The surface this nanobody covers is a stretch of beta strands bordered by loops and a short helical segment, on a desulfoferrodoxin ferrous iron-binding domain-containing protein from Methanosphaera. It combines hydrophobic side chains, including valine, isoleucine and leucine, with threonines, an arginine and several acidic residues.

Target sequence: MVDFDFTNIIQCKNSGNVMELIYPGPTVDVNHVNIVEAKTEGEGEAKHLPVITRVDDGYTVKVGDIEHPMDEDHYIAVIEIIADGQVHKQYLKPGDKPEATFKIPEAENITAREFCTKHGLWQV

Starting nanobody: QLQLVESGGGLVQAGGSMRLSCAASGSIHRRYMGWHRQAPGKQRELVAAIVGPDAEYDDSVKGRFTISRDNTKNTVYLQMNSLKVEDTAVYYCARLKYINSPSAYWGQGTQVTVSS

A model of the two together, with the target as the first chain:
Amino acid sequence: MVDFDFTNIIQCKNSGNVMELIYPGPTVDVNHVNIVEAKTEGEGEAKHLPVITRVDDGYTVKVGDIEHPMDEDHYIAVIEIIADGQVHKQYLKPGDKPEATFKIPEAENITAREFCTKHGLWQV
Amino acid sequence: QLQLVESGGGLVQAGGSMRLSCAASGSIHRRYMGWHRQAPGKQRELVAAIVGPDAEYDDSVKGRFTISRDNTKNTVYLQMNSLKVEDTAVYYCARLKYINSPSAYWGQGTQVTVSS
Repeated sequence: MVDFDFTNIIQCKNSGNVMELIYPGPTVDVNHVNIVEAKTEGEGEAKHLPVITRVDDGYTVKVGDIEHPMDEDHYIAVIEIIADGQVHKQYLKPGDKPEATFKIPEAENITAREFCTKHGLWQV
Repeated sequence: QLQLVESGGGLVQAGGSMRLSCAASGSIHRRYMGWHRQAPGKQRELVAAIVGPDAEYDDSVKGRFTISRDNTKNTVYLQMNSLKVEDTAVYYCARLKYINSPSAYWGQGTQVTVSS
């Protein structure tokens, strides 16, 4: 049984498009999409884990202790912080630093995720 | 309910070494974990934190303490070398919300006493 969540990342099997599910309809077509499972360890984890640091008025999320490549064919496309029911996003392009700062109040519940164009979704 | 159980504390001579262990009742796989300590009459302070392979340390212990984890045993370790009398404290295993969090969900603590 597939359990869809409002914050789930899904991928179209045909196009490869990666999407965020806002609301699952009455019939969820699991034949055409995959739920993208987030990674926390394995090959490349030193470059991929989103590390959350509290800063002045917010949080900085850095992708990995070792700076991740930001090349045209291999880069971090988005960094998200999910805080107390809100999703905050920073889209990135090749050449950007693989980090983002979100100016939000201190959160009771917080996690971060990032999507690498080559190595998929990573979350902590 | 998450339970964190510390062990390995005790009495040690200054300059000595000690290893603390923290057994978690649940998965620590995708979690910020760490150690805080509280010396008599002082505030509880962060000592070390880890998420995945990434570790951070308070300046006072950098180079002497090493945090590590074993996901298969749901266990976090703190290796303490070159211990000083100032390291005397109750050490708490902690589940953190972010890497430099000053507050946490803590275990019951284990006493470390460093004698001169």

All structures and outcomes here come from computational modelling and scoring of the interface, and none was measured in an experiment. Numbering is sequential along each chain and follows no antibody scheme. Each design is made by editing the parent, the best binder so far, and is compared with it. The starting nanobody has no reliably predicted position on the target.

Design 1 combines H to L at position 29, in CDR1, with K to H at position 97, in CDR3, and is predicted to bind worse than the parent. Leucine gives up the hydrogen bonding of an imidazole ring, while histidine is shorter than lysine and mostly uncharged. Neither binder is placed with confidence, and the effects of the two edits cannot be separated. Both are dropped.

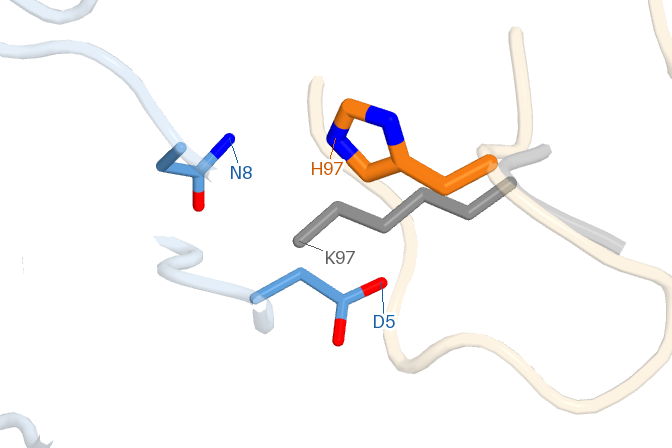
K to H at position 97 near target D5 and N8, with the parent laid onto the new pose, the old side chain in gray, the new one in orange and target residues in blue. Only one of the repeated predictions is pictured each time, with dashes for its possible hydrogen bonds; the text counts only contacts that most of the models share.

Design 2, P to S at position 53 in CDR2, scores below the parent. Serine frees a backbone that the proline ring constrains and adds a small hydroxyl group. The binder's position stays uncertain, so no contact accounts for the result.

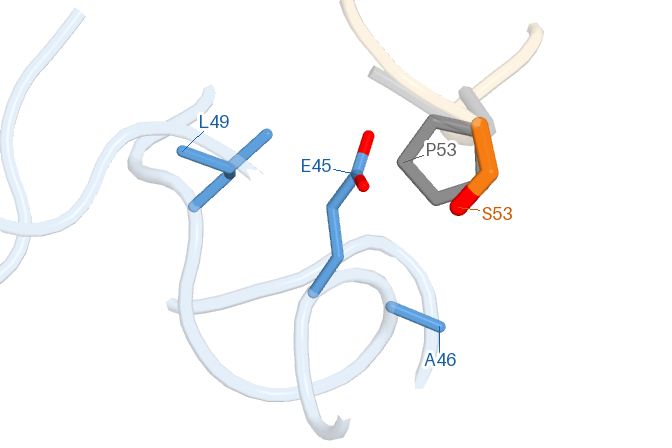
P to S at position 53, with target E45, A46 and L49.

With H to G at position 29, design 3 is expected to be a weaker binder. Glycine removes this CDR1 side chain altogether and makes the loop more flexible. Either change could carry a cost, but there is no dependable model of the complex to tell them apart. H29 stays.

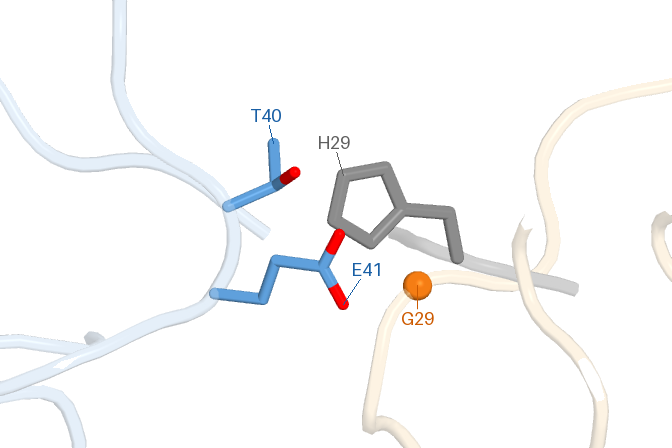
H to G at position 29 beside target T40 and E41.

Design 4 changes N to Q at position 100, in CDR3, and is inferior to the parent by the score. The amide is preserved but sits one methylene farther from the backbone. Side-chain length may therefore matter here, although the docking is too uncertain to show why.

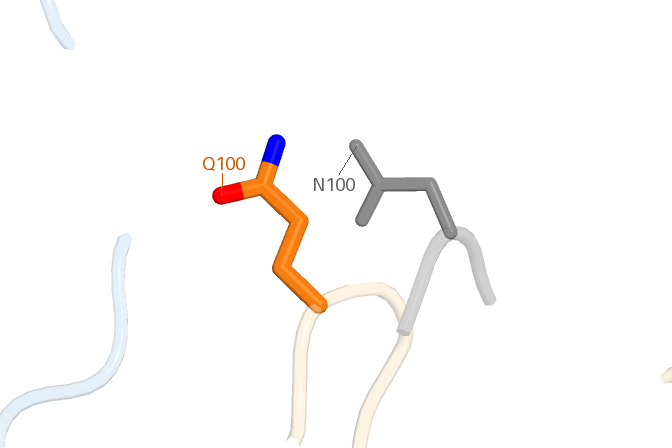
N to Q at position 100, with the parent laid onto the new pose and no target residue close enough to draw.

N to Y at position 100 gives design 5, which is predicted to bind worse. Tyrosine offers a broad aromatic face and a distant hydroxyl in place of a compact amide. The extra surface does not settle the binder on the target, and the edit is discarded.

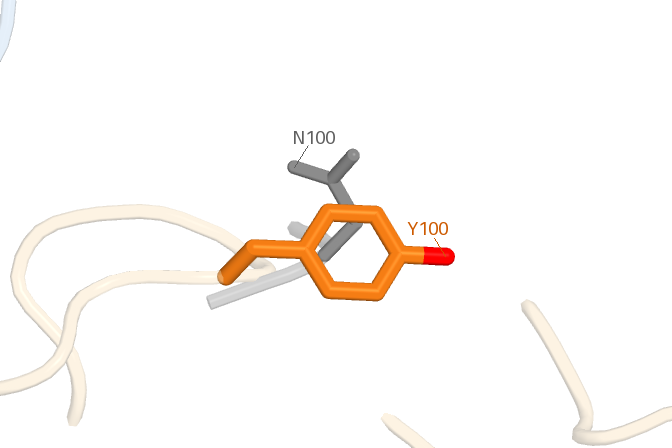
N to Y at position 100, with the parent superposed on the new pose and no target residue in drawing range.

Design 6 pairs I to L at position 99 with N to P at position 100 and scores below the parent. Leucine moves the side-chain branch away from the CDR3 backbone, and proline removes a backbone NH. Both tend to suit an extended strand less well, but with no trustworthy contacts, neither edit can be singled out.

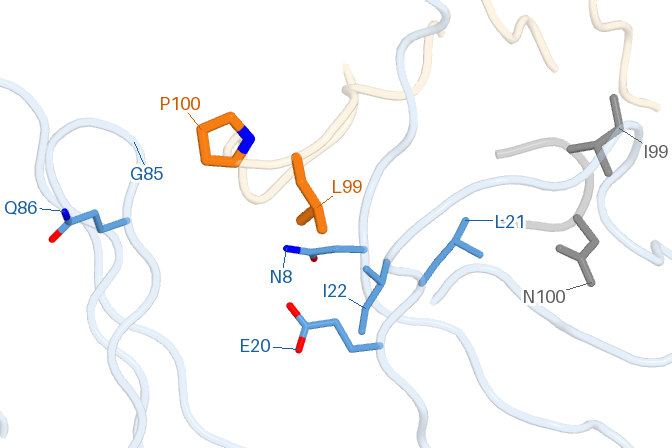
I to L at position 99 and N to P at position 100, with the parent laid onto the new pose near target N8, E20, L21, I22, G85 and Q86.

In design 7, G to R at position 52 yields what is expected to be a weaker binder. Arginine might seem a good match for an acidic target, yet it also puts a long side chain where CDR2 has none. The placement remains unresolved, so crowding or loop strain is only a possible cause.

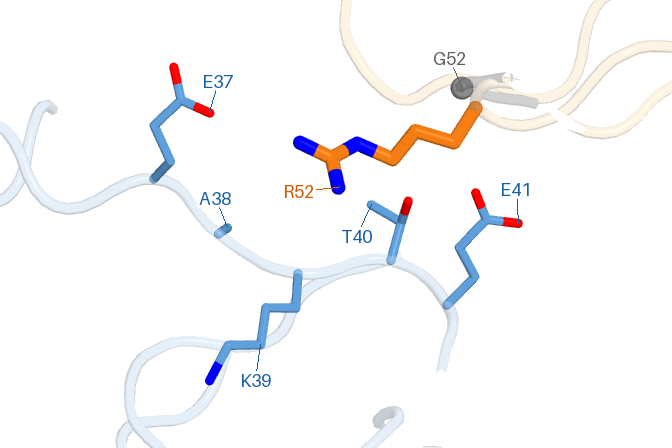
G to R at position 52, with the parent laid onto the new pose beside target E37, A38, K39, T40 and E41.

Design 8 carries R to N at position 30 and P to S at position 53, and by the score it is inferior to the parent. The pair removes a positive charge from CDR1 and loosens CDR2. No reliable contacts are available to explain the outcome, and the parent is unchanged.

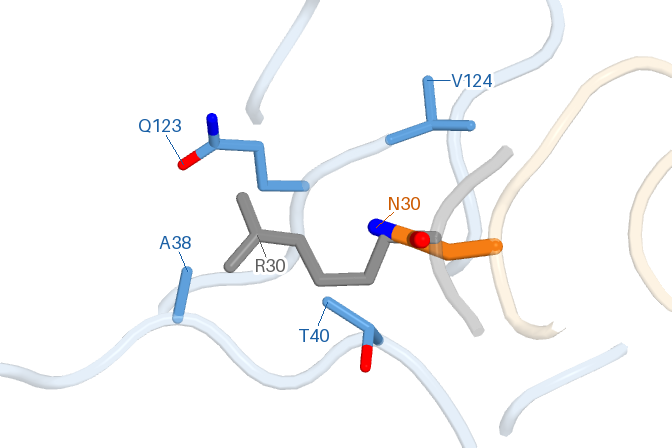
R to N at position 30, with target A38, T40, Q123 and V124.

Design 9, N to D at position 100, is predicted to bind worse. Aspartate has nearly the shape of asparagine but trades a hydrogen-bond donor for a negative charge. This suggests that size alone is not enough at this position, though the complex is too poorly defined to identify a partner.

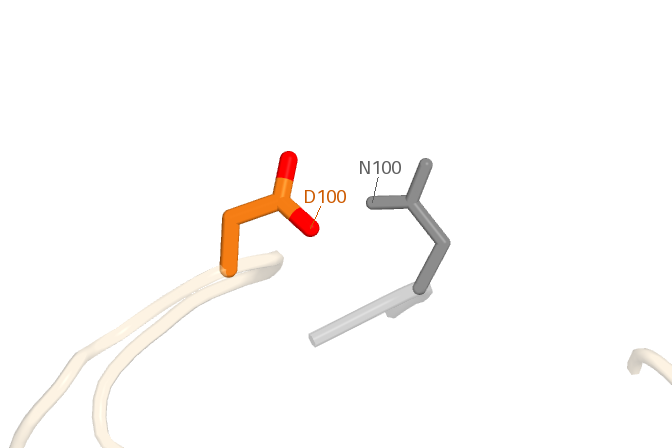
N to D at position 100, with the parent overlaid on the new pose and no target residue near enough to show.

P to E at position 53 makes design 10, which scores below the parent. It places a second carboxylate directly beside the binder's D54. More negative charge in CDR2 may be unwelcome on an acidic surface, an inference from chemistry alone because the binder still lacks a settled position.

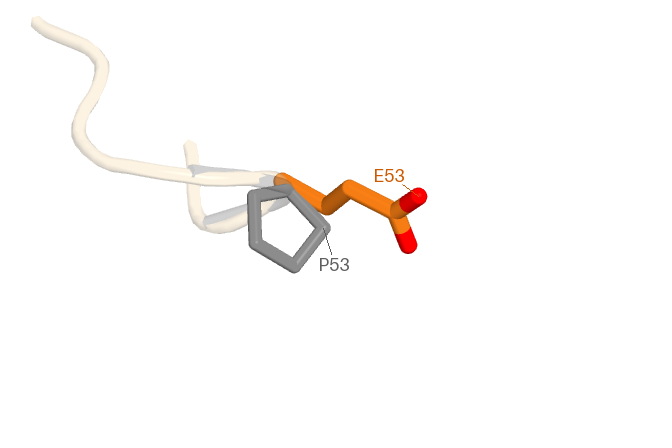
P to E at position 53, with the parent laid onto the new pose and no target residue within drawing distance.

Design 11 introduces V to W at position 51 and is expected to be a weaker binder. This CDR2 residue stays hydrophobic, but a small branched side chain becomes a bulky indole. The ring may be hard to accommodate, although the uncertain model cannot establish a clash.

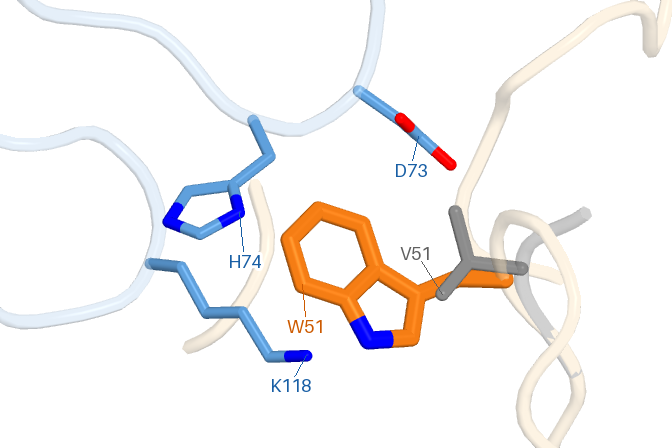
V to W at position 51, with the parent superposed on the new pose near target D73, H74 and K118.

Design 12 joins I to H at position 99 with N to M at position 100 and is inferior by the score. Together the edits reverse the pattern of a hydrophobic residue followed by a polar one in CDR3. Without a credible docking, their separate effects are unknown. The starting nanobody remains the parent.

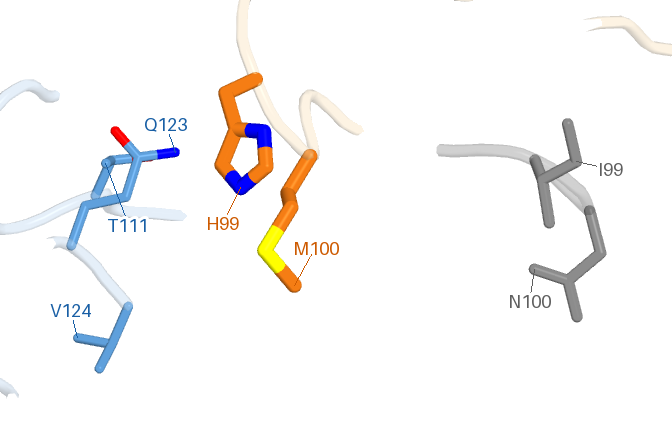
I to H at position 99 and N to M at position 100, with the parent laid onto the new pose near target T111, Q123 and V124.

Design 13 changes D to A at position 54, in CDR2, and is predicted to bind better. Whereas the parent cannot be placed reliably, this binder takes up a defined position, with its A54 resting against target D65. An aspartate in the same spot would bring two carboxylates together, so relief of charge repulsion is a plausible explanation. Alanine's small, neutral methyl group can lie beside the acid without that penalty. The edit is kept, and design 13 becomes the parent.

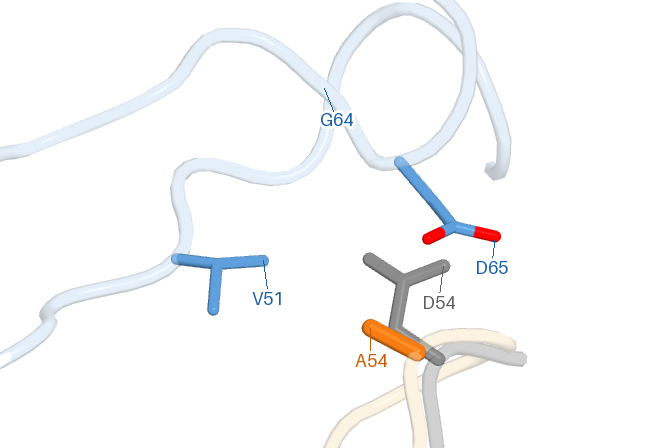
D to A at position 54, with target V51, G64 and D65.

Design 14, G to E at position 52, scores far below its parent. Before the edit, the binder's G52 just grazes target E45 and L49, and afterward the binder no longer has a well-defined position. Glutamate probably adds both bulk where the loop passes close to the target and a like charge near E45. Arginine also scores below glycine here, in the starting background, so a need for compactness or for glycine's backbone freedom fits both results better than charge alone. G52 is retained.

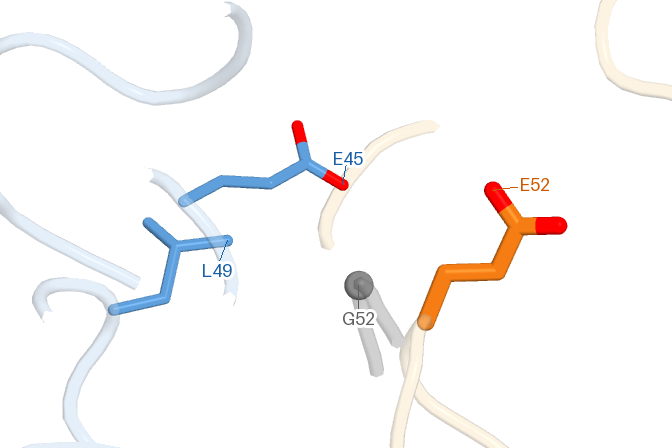
G to E at position 52 beside target E45 and L49.

With R to N at position 30, design 15 is expected to be a much stronger binder than the parent. Both the old arginine and the new asparagine lie against target T40, while the neighboring binder residue H29 loses its contact with that threonine. These contacts do not explain so large a gain. A short, neutral amide may simply fit against this target loop more easily than a long, charged side chain. Design 15, carrying N30 and A54, is the new parent.

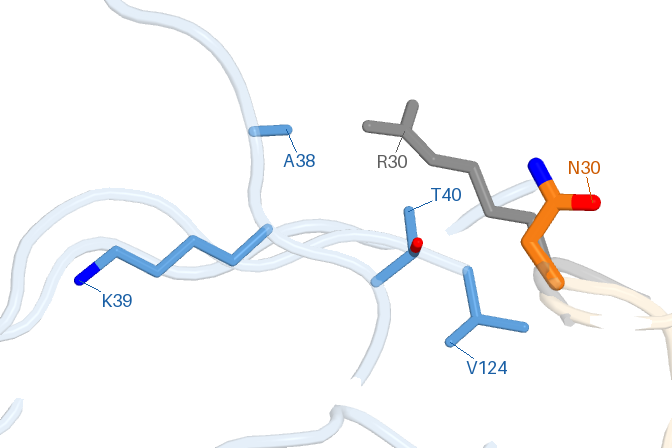
R to N at position 30, with target A38, K39, T40 and V124.

Design 16 combines P to S at position 53 with E to Y at position 56, both in CDR2, and is superior to the parent by the score. The binder's P53 sits against target E45 and A46, whereas S53 only brushes A46 and D65. Position 56 makes no lasting target contact as either glutamate or tyrosine, and elsewhere the binder's Y32 stops packing against target I52.

The contacts offer no clear reason for the gain, and neither edit can take the credit alone. Removing another negative charge could help at a distance, or serine could let the loop adjust. Since S53 scores below proline in the starting nanobody, any benefit from it would depend on the surrounding sequence. Both edits are carried forward.

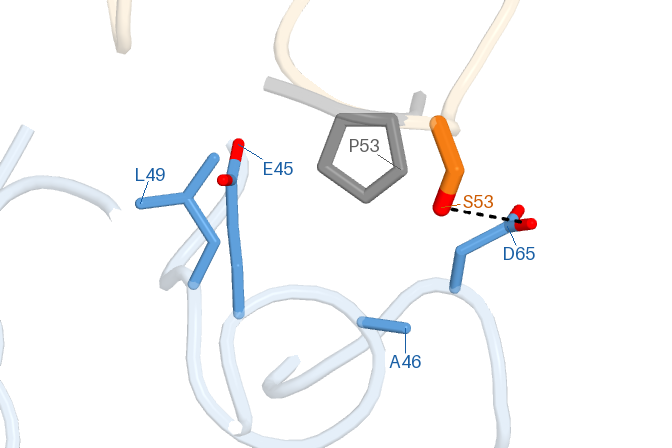
P to S at position 53, with target E45, A46, L49 and D65.

Design 17 changes N to F at position 100 and is predicted to bind far worse. In the parent, the binder's N100 nestles against target T53 and R54 and forms a hydrogen bond to the R54 backbone. With phenylalanine, the binder can no longer be positioned with confidence. Its ring is larger and has no donor or acceptor, so the likely cost is the loss of a close polar fit. That reading also suits the longer glutamine, the bulky tyrosine and the charged aspartate tried here. The edit is dropped.

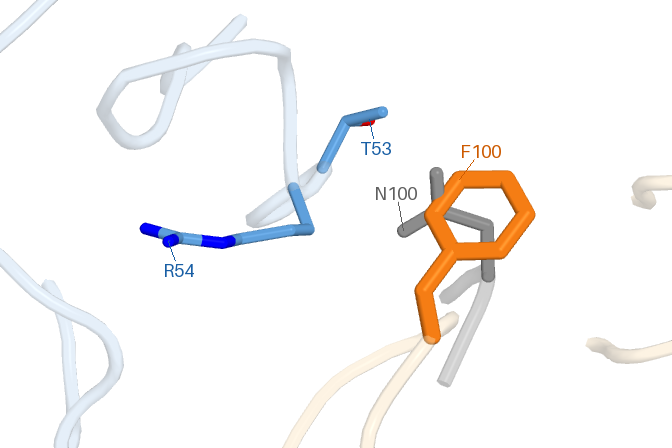
N to F at position 100, with the variant laid onto the parent's pose beside target T53 and R54.

The best design overall is design 16, which scores far above the starting nanobody and has a confidently predicted interface. It carries R to N at position 30, P to S at position 53, D to A at position 54 and E to Y at position 56.

Its sequence: QLQLVESGGGLVQAGGSMRLSCAASGSIHNRYMGWHRQAPGKQRELVAAIVGSAAYYDDSVKGRFTISRDNTKNTVYLQMNSLKVEDTAVYYCARLKYINSPSAYWGQGTQVTVSS

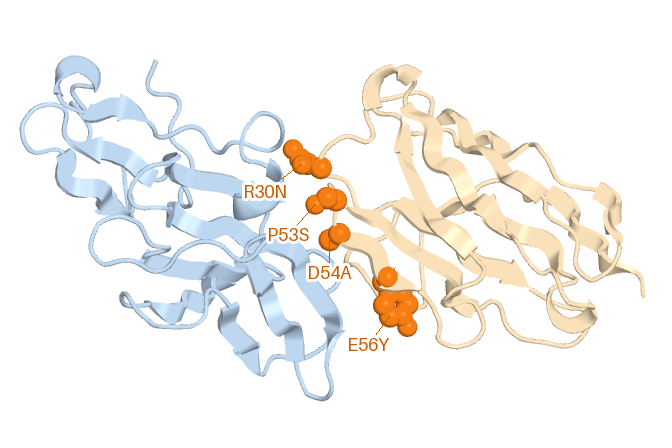
The whole final complex, with the target in pale blue, the binder in pale orange and the side chains that differ from the start as orange spheres.

The predictions favor a binder whose CDR3 runs along the target strand from V51 to R54. The binder's I99 makes a backbone-to-backbone hydrogen bond with target I52 and lays its branched hydrophobic side chain on V51 and T53. Beside it, the aromatic Y98 covers target I52, R54 and Y59 and hydrogen bonds to E106, while the binder's long K97 reaches the backbone of target E108. Position 100 favors asparagine, a short neutral amide, over every replacement tried. The preferences at positions 97 to 99 rest mainly on the model, since none is edited alone.

In CDR1, the predictions favor residues that can form hydrogen bonds. The binder's H29 bonds to target E41, its N30 to target T40 and its Y32 to the backbone of target I52, and the latter two also lean on target V124. In CDR2 they favor small, uncharged residues near the surface: valine at position 51 against target L49 and V51, glycine at 52 and alanine at 54. Alanine is not among the main contacts of the final model, so its value may lie in the charge it removes.

The features to avoid, by these predictions, are acidic side chains at binder positions 52 to 54, bulk at 51, 52 and 100, and arginine at 30 once A54 is present. Context matters as well: N30 and S53 together score below the starting nanobody, yet both belong to the favored design, alongside A54 and Y56.